# Mutating an antibody Fv against a Sphingobacterium GIN domain-containing protein

The target is a GIN domain-containing protein from Sphingobacterium: MKRILTIAFISFLYVAQAQERETRKITAPDGISSATSLRVDYIHSNRNEVIVEADNPEHLSLIETTVKNGTLYVQYKRNSSIRNARNNRVTVYSSKIPTRFSASSSSSIYTDETIKANKISVDVSSSAKISLKKLIADDQPFNELF

The starting Fv, numbered sequentially along each chain: VH: QVQLVQSGAEVKKPGSSVKVSCKASGGSFYINVTSWVRQAPGQGLEWMGWILLLFDMKNYAQKFQGRVIITADESSNTAYMELNSLKSEDTAVYYCAKTNSSKITFDPGGFDFPLEIWGQGTMVTVSS VL: DIVLTQTPLSLPVSLGDQASISCRSSQSVLHSNGKSYVHWYLQKPGQSPKLLIYKTTNRYSGVPDRFSGSGSGTDFTLKISRVEAEDLGVYFCSQLDRRARLTFGAGTKLELK

The predicted pose of the binder on its target:
Amino acid sequence: MKRILTIAFISFLYVAQAQERETRKITAPDGISSATSLRVDYIHSNRNEVIVEADNPEHLSLIETTVKNGTLYVQYKRNSSIRNARNNRVTVYSSKIPTRFSASSSSSIYTDETIKANKISVDVSSSAKISLKKLIADDQPFNELF
Amino acid sequence: QVQLVQSGAEVKKPGSSVKVSCKASGGSFYINVTSWVRQAPGQGLEWMGWILLLFDMKNYAQKFQGRVIITADESSNTAYMELNSLKSEDTAVYYCAKTNSSKITFDPGGFDFPLEIWGQGTMVTVSS
Amino acid sequence: DIVLTQTPLSLPVSLGDQASISCRSSQSVLHSNGKSYVHWYLQKPGQSPKLLIYKTTNRYSGVPDRFSGSGSGTDFTLKISRVEAEDLGVYFCSQLDRRARLTFGAGTKLELK
């Protein structure tokens, strides 16, 4: 009985091990591009930063969050080998509301923020997902078109 | 490359319902618009409705509002059209057709959802 | 609801003829972005429809350059510069309005004399 409880207790401790977390400053992007099986969440904020969460320090060091030509790229470094990723994710806090979204390679982008612009671009591969629940184009809500 | 394969022909009685399936061999229903279009024997094409899963949006032709239910299951890459309260006038070939894009771009003030890929059609006969 | 009227309903031709098919809408299909989402489809006997022309003038991939589309506002035209045997069938115009609702014309049957 004691040995069984000890094994269960040790297993619980391994499962409850804390995630690695890093805050990175960014230039406010007008586009977000995700790839390589990473989950991205966008939140409108006066902060311009990303919070990167990963299962371990090795995974954390492999997650790129770089802004190039106004686009935030969220992906694993080239030639990375990632095994057993469970809770690798990136939360984007930015003062600009993005109008360009790209998701590929089984990655995802989610936001509940209102996306308002004259022109909006969404590029999704069949294995990836983008969820934009509140979209306003040309000062009219998109949902009112239906 | 991408093909839409629909469920087989059905014979139905008036007042019943039919549910037609449309499975894609590739591509995705998530970012593409899937439309249902029917064609009565010797007649033209009649649009019934469309679905776009990316924004959880549906649109139905006014004629079918309240009788048609269009759904899609991304995990099985299959779209469905259910037509209720069937009448003899509903005897037709039912087609699924979709856009075939790796991306979607909205141009405010307009839409461009051409029907690029068509299923083979499903004959639904309603007779007493 | 926008009604599309196609003329003629039947168009007898000889191979090599030029063919012209008209599609007229009951109201303007011009969107505020300056575009008209008028599309053309061909349904060959015993087959599903196939896209030929999208956004009034654009040929879909694999469509021969003998097909051309034109028009604006309420009047749209599909032309075939030299009819070939594989062009026979029923041609449908369609429109996508500002509420993303489709309607089709009644069709024009292109057939041999």

All structures and binding effects here are computed predictions, not experimental measurements.

## 1. Heavy-chain L54R and I104F

Both heavy-chain L54, in CDR-H2, and I104, in CDR-H3, rest against target V122, and I104 also pairs with it through the backbone. Once L54R and I104F are made, the predicted interaction is undermined. The mutant has no reliable pose. Charge or extra bulk may disturb this hydrophobic contact, but the pair cannot tell us which.

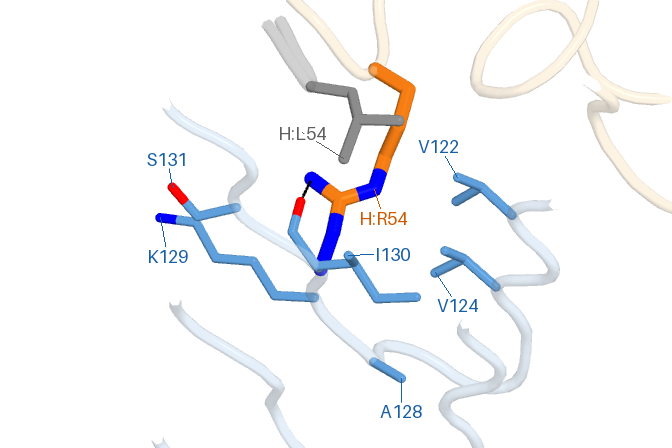
Heavy-chain L54R near target V122, V124 and I130, with the old side chain gray, the new one orange and the target blue. The close-ups each come from a single predicted structure, whose polar contacts are dashed; the text goes by what most predictions agree on, which may be fewer bonds.

## 2. Heavy-chain K103W

Heavy-chain K103, in CDR-H3, lies against target D123. Compared with the current lead, still the starting design, K103W is predicted to reduce affinity. The tryptophan cannot be placed with confidence. A flexible, positive side chain probably suits the neighboring aspartate better than a rigid, neutral ring.

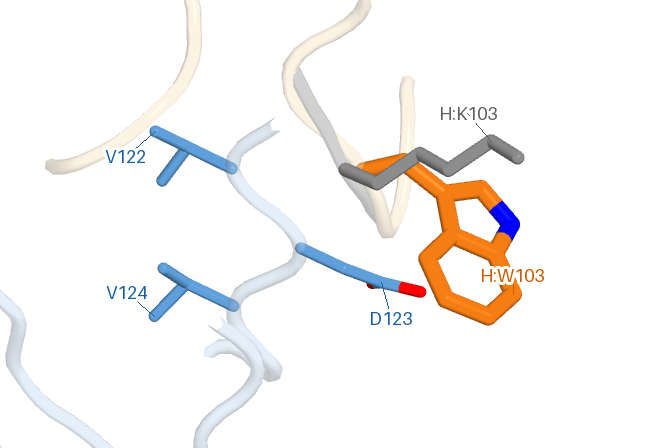
Heavy-chain K103W, overlaid on the earlier pose, beside target V122, D123 and V124.

## 3. Heavy-chain L54R

This mutant changes only heavy-chain L54, the leucine on target V122. Basically, L54R pushes predicted binding downward. Again the pose is uncertain. Arginine alone is enough to do harm, plausibly because a valine offers its charge no partner; the effect of I104F remains unknown.

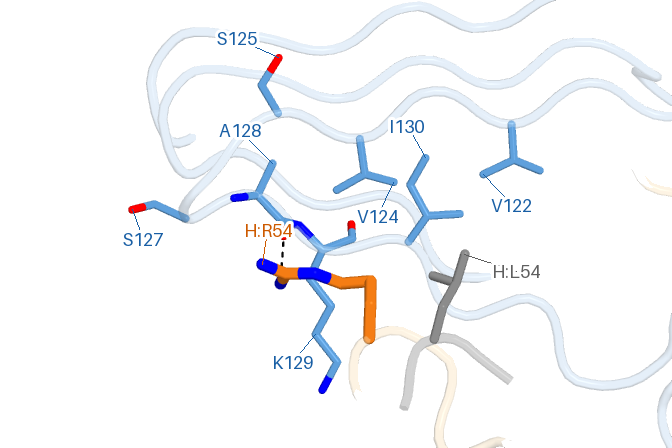
Heavy-chain L54R near target V122, V124, K129 and I130.

## 4. Heavy-chain I31F

Heavy-chain I31, in CDR-H1, makes a hydrophobic contact with target V124. With I31F in place, the modelled interaction weakens. No dependable pose emerges. Phenylalanine is hydrophobic too, so its size or flat shape is the likelier problem.

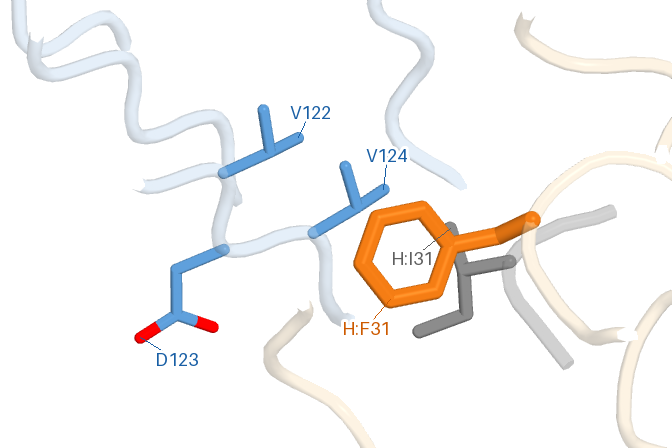
Heavy-chain I31F beside target V122, D123 and V124.

## 5. Heavy-chain N59M and F106L

Heavy-chain N59, in CDR-H2, just grazes target F146. Heavy-chain F106, in CDR-H3, sits against target F142 and pairs its backbone with target I120. N59M with F106L is predicted to lower affinity relative to the current lead. The model settles on no clear arrangement. Losing the aromatic contact is a plausible cause, though methionine could also be responsible.

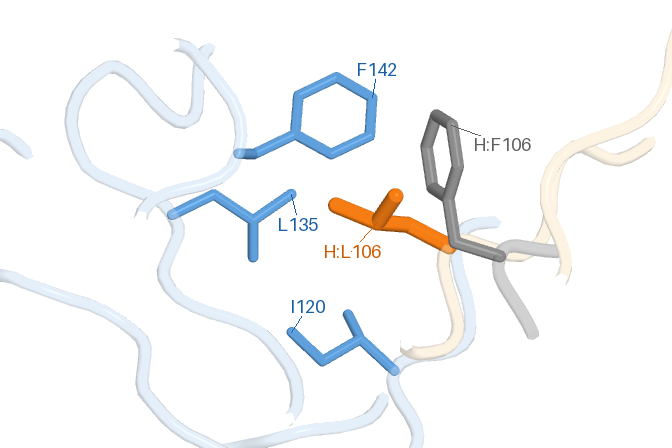
Heavy-chain F106L, overlaid on the earlier pose, with target I120, L135 and F142.

## 6. Heavy-chain S28H

Heavy-chain S28, in CDR-H1, has no consistent contact with the target. S28H pushes predicted binding sharply upward, and this mutant becomes the current lead.

The histidine lies along target V124, S125 and S126, hydrogen-bonding to the backbone of both serines. Elsewhere, heavy-chain P108 picks up target F142. Histidine probably helps by reaching a strand end that serine could not, offering both a packing surface and polar nitrogens.

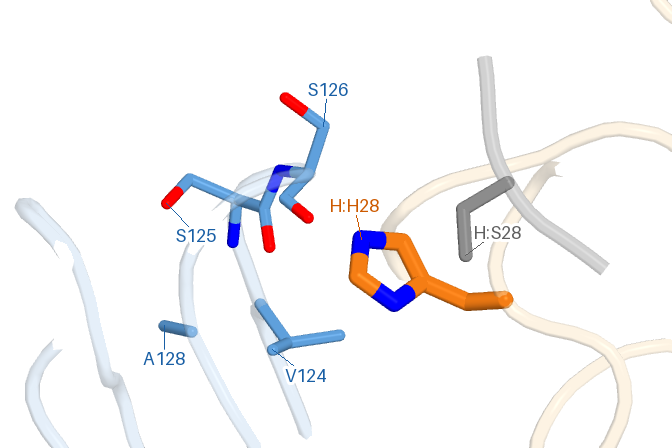
Heavy-chain S28H with target V124, S125, S126 and A128.

## 7. Heavy-chain L54I

In the current lead, heavy-chain L54 leans on target L132. Once L54I is made, the predicted interaction stays about the same, so leucine is retained.

Isoleucine contacts target V122 instead. Heavy-chain W50, F55 and D56 gain target F146, F142 and N143, respectively, while heavy-chain F55 loses target L132 and heavy-chain P108 loses target F142. The gains and losses seem to cancel.

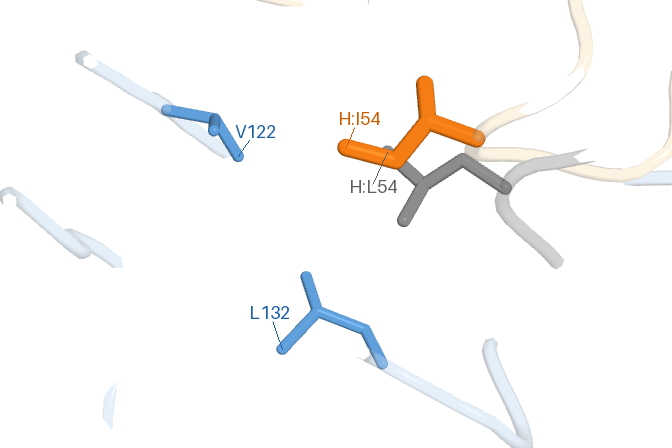
Heavy-chain L54I with target V122 and L132.

## 8. Heavy-chain I31K

Heavy-chain I31 still rests on target V124. Against the current lead, I31K is predicted to cut affinity severely. The complex has no trustworthy pose. A long, charged side chain is presumably a poor replacement for compact hydrocarbon against a valine.

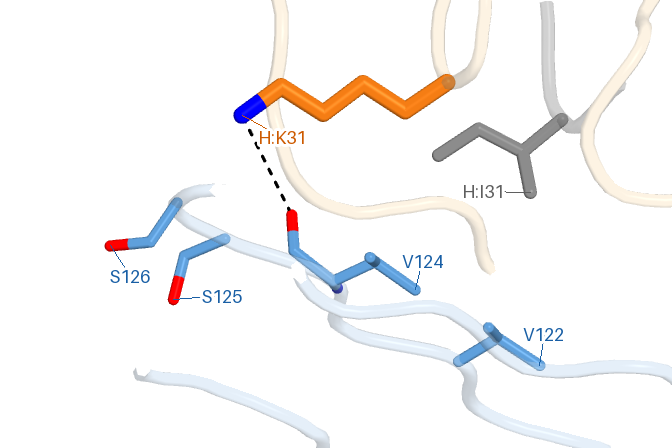
Heavy-chain I31K near target V122, V124, S125 and S126.

## 9. Heavy-chain S102L and D107R

In CDR-H3, heavy-chain S102 pairs its backbone with target V124, while heavy-chain D107 brushes target N118 and K119. Together, S102L and D107R drive predicted binding far downward. The docking is uncertain. Leucine might crowd the paired backbones, or arginine might repel target K119; neither is tested alone.

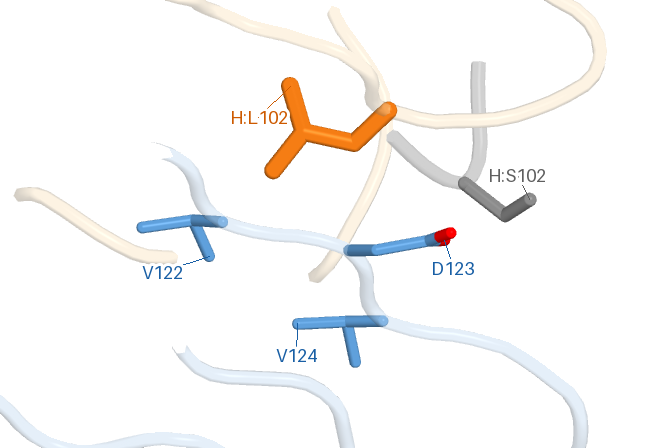
Heavy-chain S102L beside target V122, D123 and V124.

## 10. Heavy-chain L54E and K58P

Heavy-chain L54 touches target L132, whereas heavy-chain K58, also in CDR-H2, makes no lasting contact. Once L54E and K58P are made, the modelled interaction is badly undermined. There is no convincing pose to inspect. Glutamate would put another charge on a hydrophobic surface, but proline could equally distort the loop.

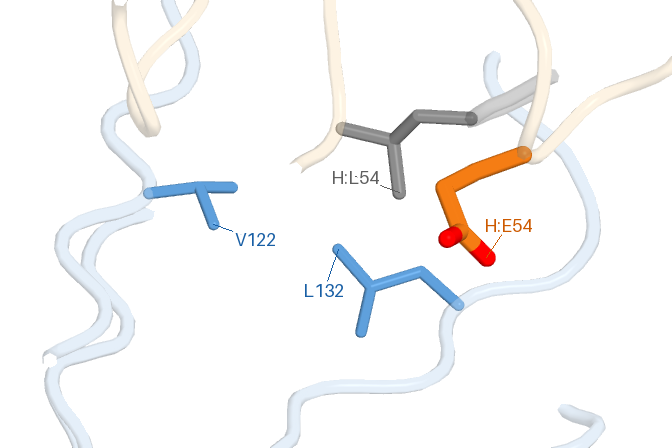
Heavy-chain L54E, overlaid on the earlier pose, with target V122 and L132.

## 11. Heavy-chain L54R and F55L

Heavy-chain L54 and F55 share target L132, and F55 also spans target I120, K134 and L135. Compared with the current lead, L54R with F55L is expected to reduce affinity greatly. The binding geometry is unresolved. Arginine was unfavorable by itself earlier, so we cannot tell how much losing the ring adds.

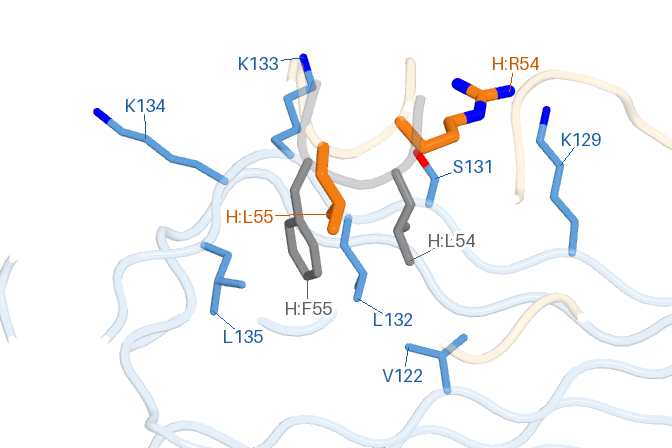
Heavy-chain L54R and F55L, overlaid on the earlier pose, near target V122, L132, K134 and L135.

## 12. Heavy-chain P108V

Heavy-chain P108, in CDR-H3, sits against target F142. Basically, P108V moves predicted binding upward, giving a new lead that carries S28H and P108V.

Valine keeps that contact, packs against target N118 and forms a backbone hydrogen bond with it. Heavy-chain E74 gains a salt bridge to target K129, although heavy-chain I104 stops packing on target V122. Unlike proline, valine has a backbone NH and favors extended conformations, which probably lets CDR-H3 lengthen its pairing along the target strand.

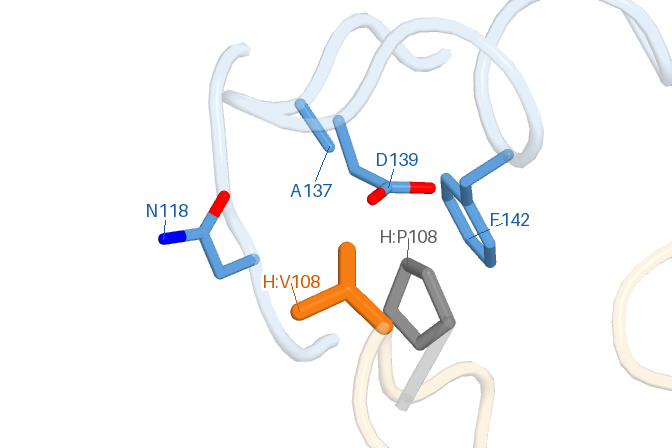
Heavy-chain P108V with target N118, A137, D139 and F142.

## 13. Heavy-chain L54I

In this background, heavy-chain L54 is back on target V122. Once L54I is made, the predicted interaction is strengthened, and the mutation joins the current lead.

Isoleucine stays on target V122. Heavy-chain F55 trades target L132 for V122 and F142, heavy-chain D56 hydrogen-bonds to target N143, and heavy-chain F111 loses target F142. Much of this also happened when L54I was neutral, so the contacts do not fully explain the gain; it apparently depends on P108V being present.

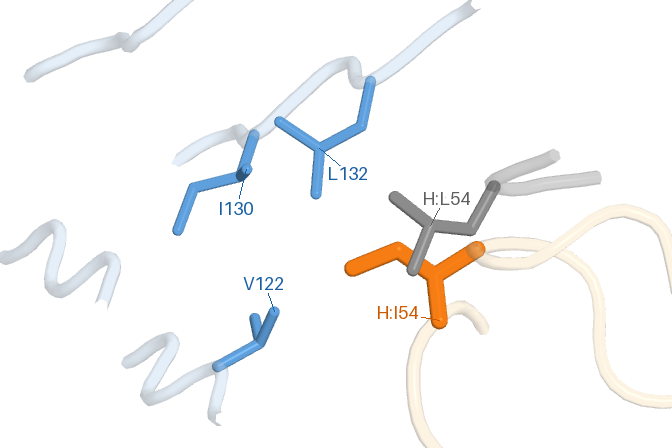
Heavy-chain L54I with target V122, I130 and L132.

## 14. Heavy-chain I31S

Heavy-chain I31 contacts target V124, as does heavy-chain H28. Relative to the current lead, I31S is predicted to reduce affinity substantially.

Serine hardly reaches the valine. Heavy-chain H28 also loses its packing on target V124 and S125 and its hydrogen bond to the V124 backbone. New contacts from heavy-chain Y30 to target V124 and K129, and from heavy-chain F111 to target F146, do not compensate. A hydrophobic residue here may help seat the histidine.

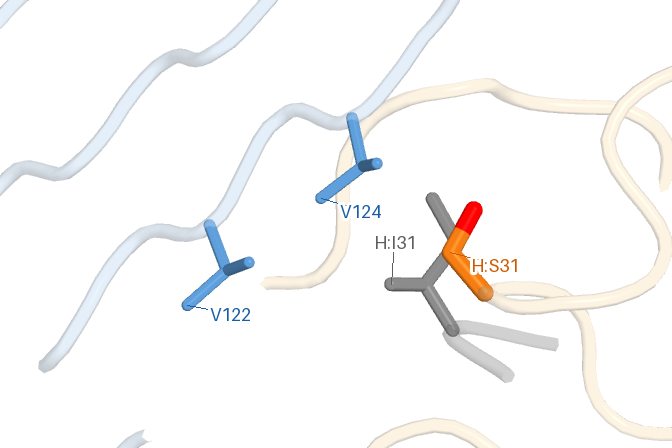
Heavy-chain I31S with target V122 and V124.

## 15. Heavy-chain I31V and G109E

This mutant pairs a change at heavy-chain I31, on target V124, with one at heavy-chain G109, a CDR-H3 residue without stable target contacts. I31V with G109E pushes predicted binding upward, and both enter the current lead.

Valine preserves the contact with target V124, and glutamate finds no regular partner. Heavy-chain Y30 loses its hydrogen bond to the target I130 backbone, and heavy-chain V108 leaves target A137. These contacts do not account for the improvement, and neither mutation can be credited alone.

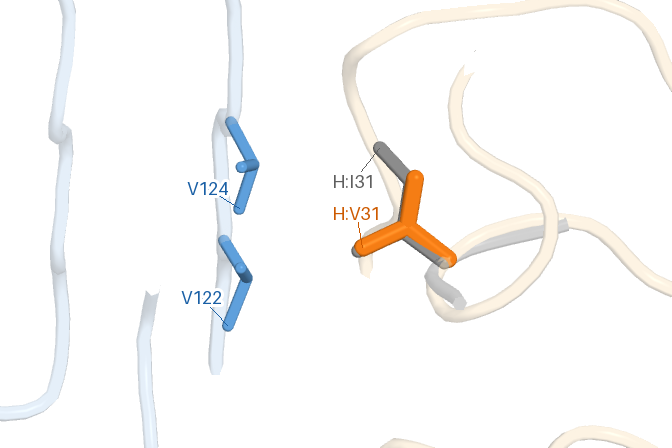
Heavy-chain I31V with target V122 and V124.

## 16. Heavy-chain F55Y and D107Q

Heavy-chain F55 now nestles among target I120, V122, L135 and F142, while heavy-chain D107 lies against target K119. Once F55Y and D107Q are made, the computed interaction is much weaker, and both are dropped.

Tyrosine leaves target I120 and V122 for K134 and N143, hydrogen-bonding to the L135 backbone. Glutamine stays on target K119. Heavy-chain F106 and V108 gain contacts, but heavy-chain H28 loses some and heavy-chain W50 leaves target F146. The hydroxyl may draw the ring out of its hydrophobic seat, or neutralizing the aspartate may cost attraction to the lysine.

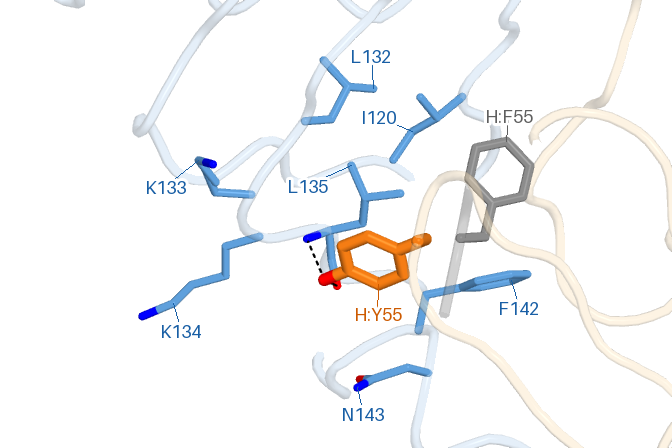
Heavy-chain F55Y with target I120, K134, L135, F142 and N143.

## The resulting design

The best design carries heavy-chain S28H, I31V, L54I, P108V and G109E, with the light chain unchanged. It is predicted to bind far better than the start, through a confidently modelled interface.

Its sequence is: VH: QVQLVQSGAEVKKPGSSVKVSCKASGGHFYVNVTSWVRQAPGQGLEWMGWILLIFDMKNYAQKFQGRVIITADESSNTAYMELNSLKSEDTAVYYCAKTNSSKITFDVEGFDFPLEIWGQGTMVTVSS VL: DIVLTQTPLSLPVSLGDQASISCRSSQSVLHSNGKSYVHWYLQKPGQSPKLLIYKTTNRYSGVPDRFSGSGSGTDFTLKISRVEAEDLGVYFCSQLDRRARLTFGAGTKLELK

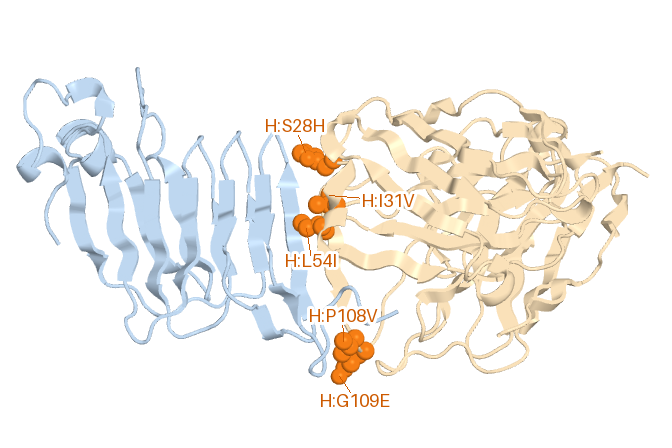
The final complex, with the target pale blue, the binder pale orange and mutated side chains as orange spheres.

## What this target wants

The predictions favor an extended CDR-H3 running alongside the target strand, with heavy-chain S102, I104, F106 and V108 pairing through the backbone with target V124, V122, I120 and N118, respectively. Valine is preferred over proline at heavy-chain 108, and lysine over tryptophan at 103, beside target D123.

Target V124 and V122 appear to want compact, branched hydrophobes: valine or isoleucine at heavy-chain 31, and isoleucine or leucine at 54. Histidine at heavy-chain 28, reaching the backbone at the strand's end, gives the largest predicted gain. Target F142 and F146 are covered by hydrophobic heavy-chain residues, including W50, F55, M57 and F106, with light-chain A100 joining at target F146.

The predictions argue against phenylalanine, lysine or serine at heavy-chain 31 and arginine at 54. Keeping heavy-chain F55, S102, F106 and D107 also looks prudent, although their replacements lost ground only alongside other mutations.